Researcher: The target is a DUF3077 domain-containing protein from Pseudomonas, possibly one domain of it: MKKIVPDPPTDQPTFYVLTTPPLTREQAIARATSLMHRLSKAGEEYLKAETDEEIIFALDTLEILNEVLGGLISHIKRLESAS

The starting nanobody, numbered sequentially along its chain, is: DVQLVESGGGLVQPGGSLRLSCAASGDIILVFDMGWYRQAPGKQRELVATITTTGSTKYADSVKGRFTISRDNAKNTVYLQMNSLRPEDTAVYYCNAEVLGYRPDVDDYWGQGTLVTVSS

Where do they meet?

Modeller: Mostly on the target's helices, where hydrophobic L35, F57, I64, L65, V68 and L72 lie alongside charged R31, R38 and E45. All structures and binding outcomes here are computed, and none is measured. Every replacement is in the binder, and each design is compared with the baseline, the best so far.

Researcher: What would you expect I28E+D105Y to do to binding?

Modeller: Probably weaken it greatly. I28 in CDR1 has no steady contact, while D105 in CDR3 forms a salt bridge with the target's R31. The variant has no reliable pose. Tyrosine cannot keep that charge pairing, but either replacement could be responsible.

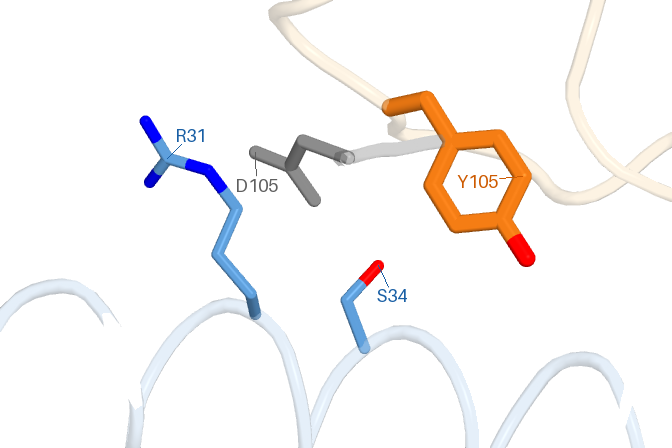
D105Y overlaid on the earlier pose near R31 and S34, with the old side chain gray, the new one orange and target residues blue. Each close-up shows one of several predicted models, with close polar atoms joined by dashes; only those that persist from model to model count as bonds in the text.

Researcher: Give a verdict on I28N: tighter, looser or the same?

Modeller: Much looser, by prediction, with no dependable pose. Contacts don't explain this, since I28 has no stable partner on the target. It may help shape CDR1.

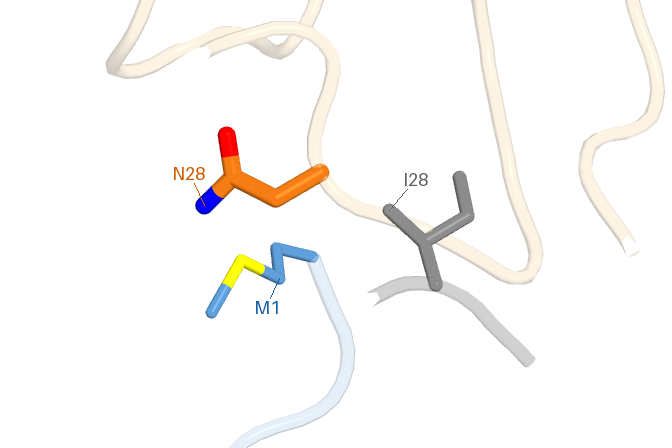
I28N overlaid on the earlier pose, with target M1.

Researcher: Does F32V damage binding?

Modeller: It does; predicted binding suffers badly. F32 in CDR1 rests against the target's R38 and L65, and with valine the pose becomes uncertain. A short, branched side chain probably cannot span the space the ring fills.

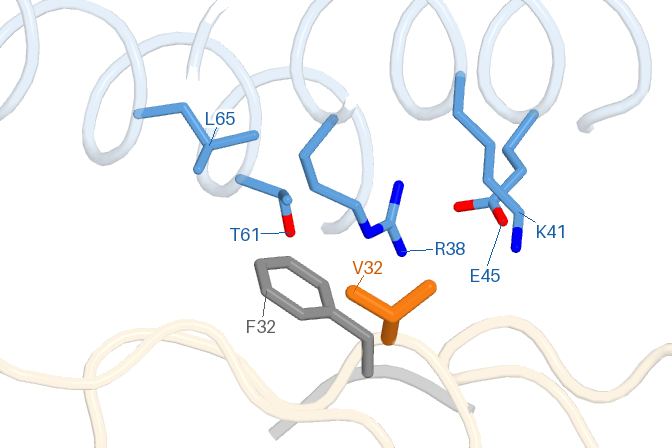
F32V overlaid on the earlier pose, with target R38, K41, E45 and L65.

Researcher: Is L100P an upgrade over the baseline?

Modeller: No, it's a large predicted downgrade. L100 in CDR3 sits against the target's L35, and the variant finds no convincing pose. Proline shortens the hydrophobic reach and restricts the backbone, and either could matter.

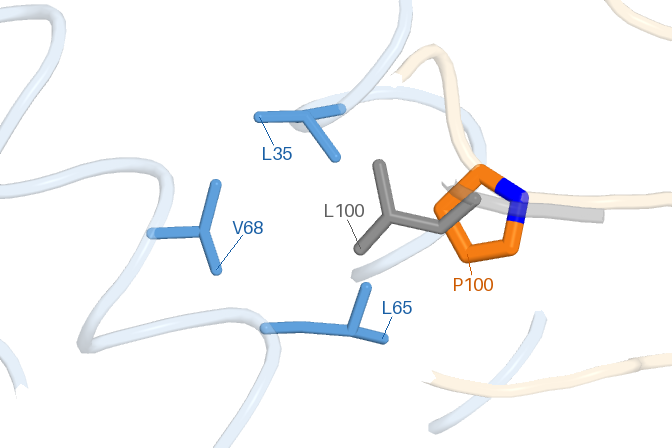
L100P overlaid on the earlier pose, with target L35, L65 and V68.

Researcher: Before I order F32Y+D105S, does it hurt binding?

Modeller: Yes, heavily in the prediction, leaving no trustworthy pose. Tyrosine adds a hydroxyl to the ring that meets the target's R38 and L65, while serine removes the charge paired with R31. Their effects can't be separated.

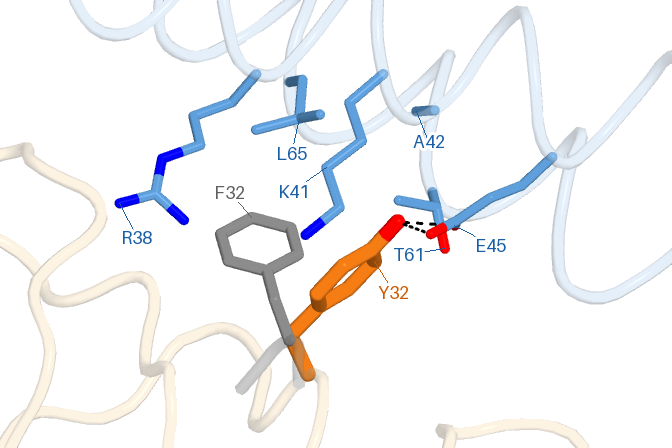
F32Y with target R38, K41, E45 and L65.

Researcher: Should I expect P104Q to leave binding intact or change it?

Modeller: Expect a change for the worse. At this CDR3 position, glutamine touches the target's V68 and L72 just as proline does. A polar amide is presumably a poorer match for those hydrocarbon side chains.

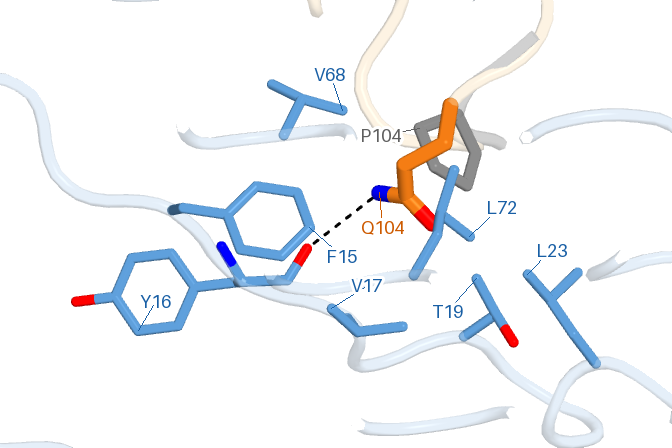
P104Q with target V17, V68 and L72.

Researcher: What might I28P+P104W+V106T do?

Modeller: Probably weaken binding sharply, and no clear pose emerges. Proline constrains CDR1, tryptophan adds bulk where P104 meets the target's V68 and L72, and threonine adds polarity where CDR3's V106 grazes S34 and L35. No single cause stands out.

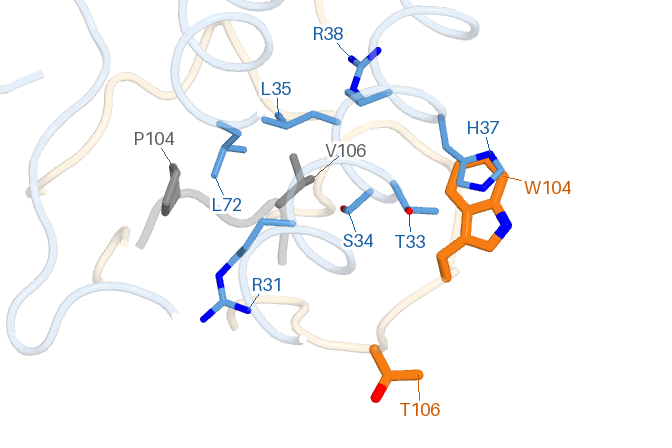
P104W+V106T overlaid on the earlier pose, with target S34, L35 and L72.

Researcher: Your verdict on L30E+Y102S?

Modeller: Far looser in the model, without a settled pose. L30 in CDR1 lies against the target's I64 and L65, whereas Y102 in CDR3 only brushes T19. Burying a charge on that hydrophobic patch is a plausible cost, though the serine may contribute.

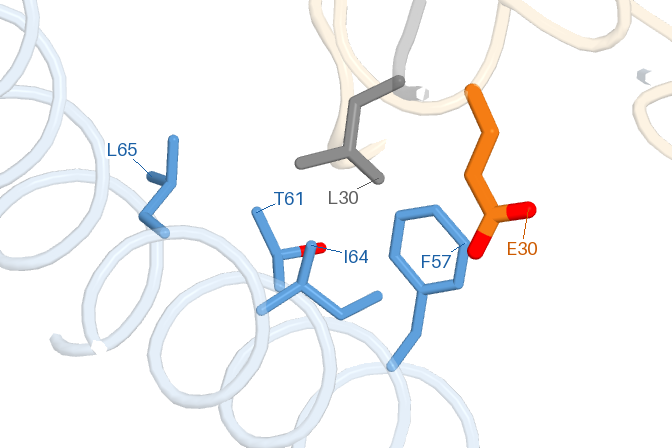
L30E overlaid on the earlier pose, with target T61, I64 and L65.

Researcher: Assess whether D27T damages binding.

Modeller: It does, severely, according to the prediction. D27 in CDR1 holds no steady target contact, yet the variant lacks a reliable pose. The contacts offer no explanation.

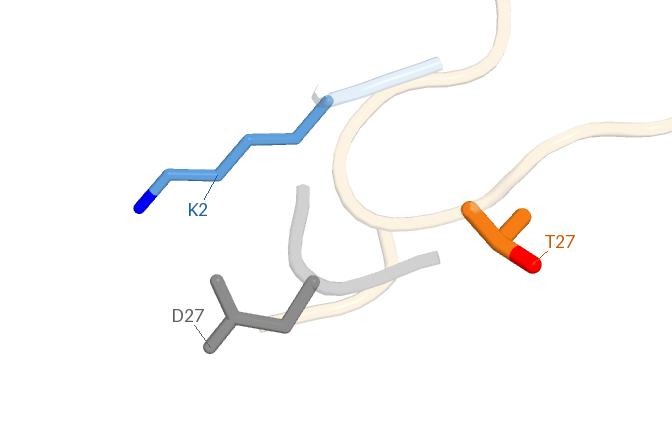
D27T overlaid on the earlier pose, with target K2.

Researcher: Is D27Y+D105Y an upgrade?

Modeller: No, it's a steep predicted downgrade, again with an uncertain pose. It removes the salt bridge to the target's R31, but also D27, whose replacement alone is already costly. The baseline remains the starting design.

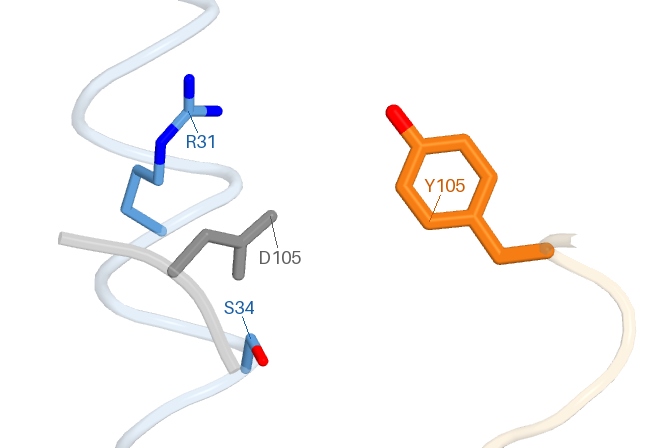
D105Y overlaid on the earlier pose, with target R31 and S34.

Researcher: Before S56K+P104L goes on the order sheet, does it hurt binding?

Modeller: No, it's predicted to help. S56 in CDR2 has no lasting contact, but lysine forms a salt bridge with the target's E54, lies along K48 and hydrogen-bonds to its backbone. L104 keeps V68 and L72 and adds V17. Elsewhere, the binder's I29 trades V68 for I4, and its E98 settles against R38.

A cation near acidic residues and a leucine among hydrophobic ones both make chemical sense, so neither gets sole credit. Both enter the baseline.

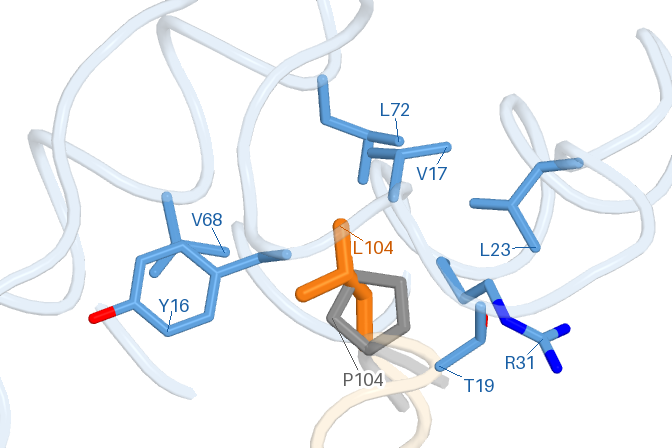
P104L with target V17, V68 and L72.

Researcher: Should L104I leave binding intact or change it?

Modeller: Leave it about intact, by prediction. Isoleucine keeps the target's V17 and V68, gives up L72, and gains L35 and R31, including a backbone hydrogen bond. Meanwhile the binder's I29 loses I4, and K56 loses K48. Gains and losses seem to cancel, and the baseline keeps leucine.

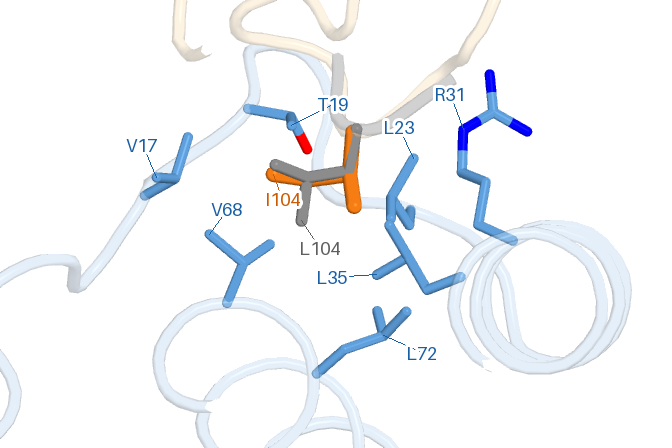
L104I with target V17, R31, L35, V68 and L72.

Researcher: What would you expect from T54V+R103S+D105Q?

Modeller: Probably stronger binding. In CDR2, valine gives up threonine's hydrogen bond to the target's E45 but still touches it, and adds K48 and A49. In CDR3, S103 keeps the backbone hydrogen bond to R31 while removing a positive charge near that arginine. D105 only skims R31 in this baseline, whereas glutamine lies against it and hydrogen-bonds. The binder's K56 gains a salt bridge with E50, and E98 packs less against R38.

Better packing and less repulsion may both contribute. The replacements carry forward together.

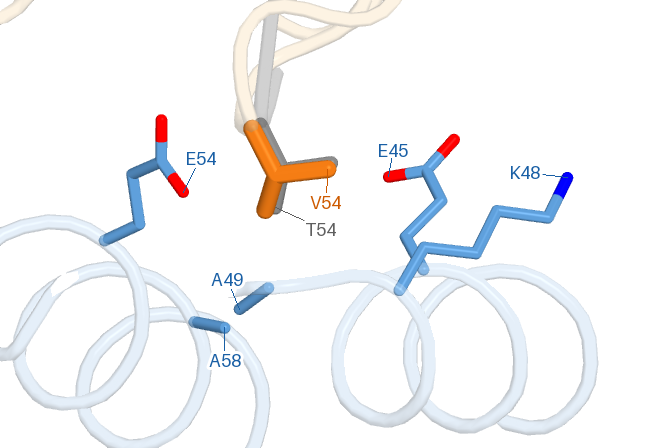
T54V with target E45, K48, A49 and E54.

Researcher: And G55K: tighter, looser or the same?

Modeller: Tighter, the model says. G55 in CDR2 has no steady contact, and lysine only just reaches the target's E53 and E54. With so little direct contact, the likely reason is longer-range attraction to that acidic patch. K55 joins the baseline.

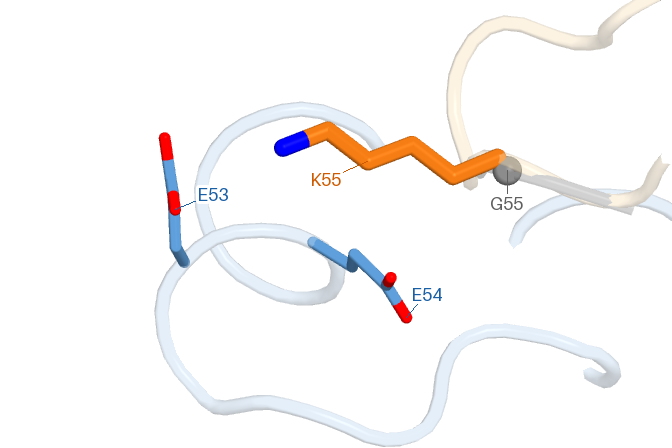
G55K with target E53 and E54.

Researcher: Does I29L+L30F+K56R damage binding?

Modeller: It does; predicted binding falls steeply. In CDR1, L29 keeps faint contact with the target's I64 and V68 but loses it with I4 and L18. F30 keeps T61 and I64 but loses L65. R56 stays on K48 and hydrogen-bonds to its backbone, but drops the E50 salt bridge.

The binder's T52 also loses its hydrogen bond and packing with E45, V54 shifts from K48 to A58, and K55 leans onto E53. Conservative replacements can apparently unsettle a whole loop, though the blame can't be assigned. The baseline stands.

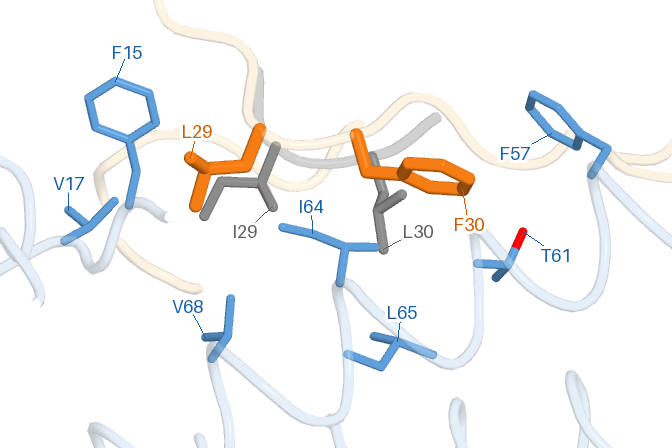
I29L+L30F with target T61, I64, L65 and V68.

Researcher: Is V31F+V54R+L104W an upgrade?

Modeller: No, it's a major predicted downgrade, with no credible pose. V31 in CDR1 has no regular contact, V54 nestles among the target's E45, K48, A49 and E54, and L104 touches L72. Every replacement adds bulk, so crowding is possible, but none is tested alone.

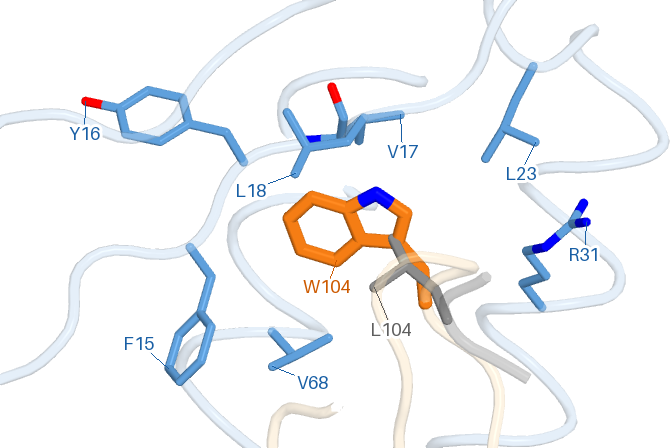
L104W with target F15, V17, L23 and V68.

Researcher: Which design is best overall?

Modeller: The one carrying T54V+G55K+S56K+R103S+P104L+D105Q. It has a confidently modelled interface and is predicted to bind far better than the start: DVQLVESGGGLVQPGGSLRLSCAASGDIILVFDMGWYRQAPGKQRELVATITTVKKTKYADSVKGRFTISRDNAKNTVYLQMNSLRPEDTAVYYCNAEVLGYSLQVDDYWGQGTLVTVSS

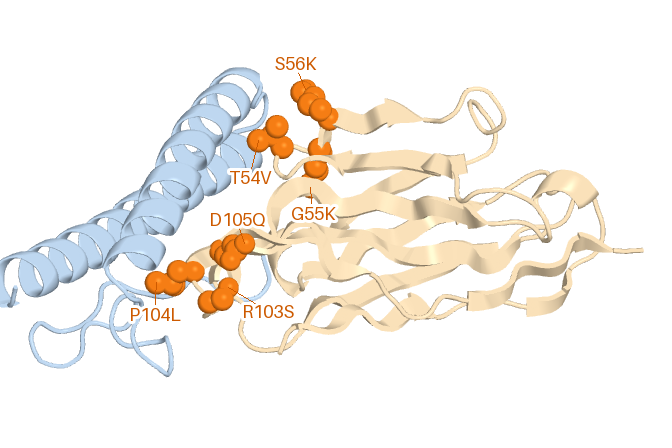
The final complex, with the target pale blue, the binder pale orange and side chains that differ from the start as orange spheres.

Researcher: So what does this target want from a binder?

Modeller: The predictions favor hydrophobic cover on its helices: binder L30 on T61, I64 and L65, F32 on R38 and L65, L100 on L35, and leucine or isoleucine at 104 near V68 and L72. T53 and framework N73 cover the target's F57, and V106 rests on R38.

Around that, they favor complementary charge and hydrogen bonds. Binder E98 pairs with R38 and K41, and lysines at 55 and 56 face the acidic E50, E53 and E54. T52 hydrogen-bonds to E45, with compact V54 alongside, while neutral, polar S103 and Q105 engage R31.

They disfavor valine at 32, proline at 100 and glutamine at 104. Glutamate or phenylalanine at 30 and tryptophan at 104 are suspect, though seen only in combinations. They also favor leaving the binder's D27 and I28 alone, even though neither steadily touches the target.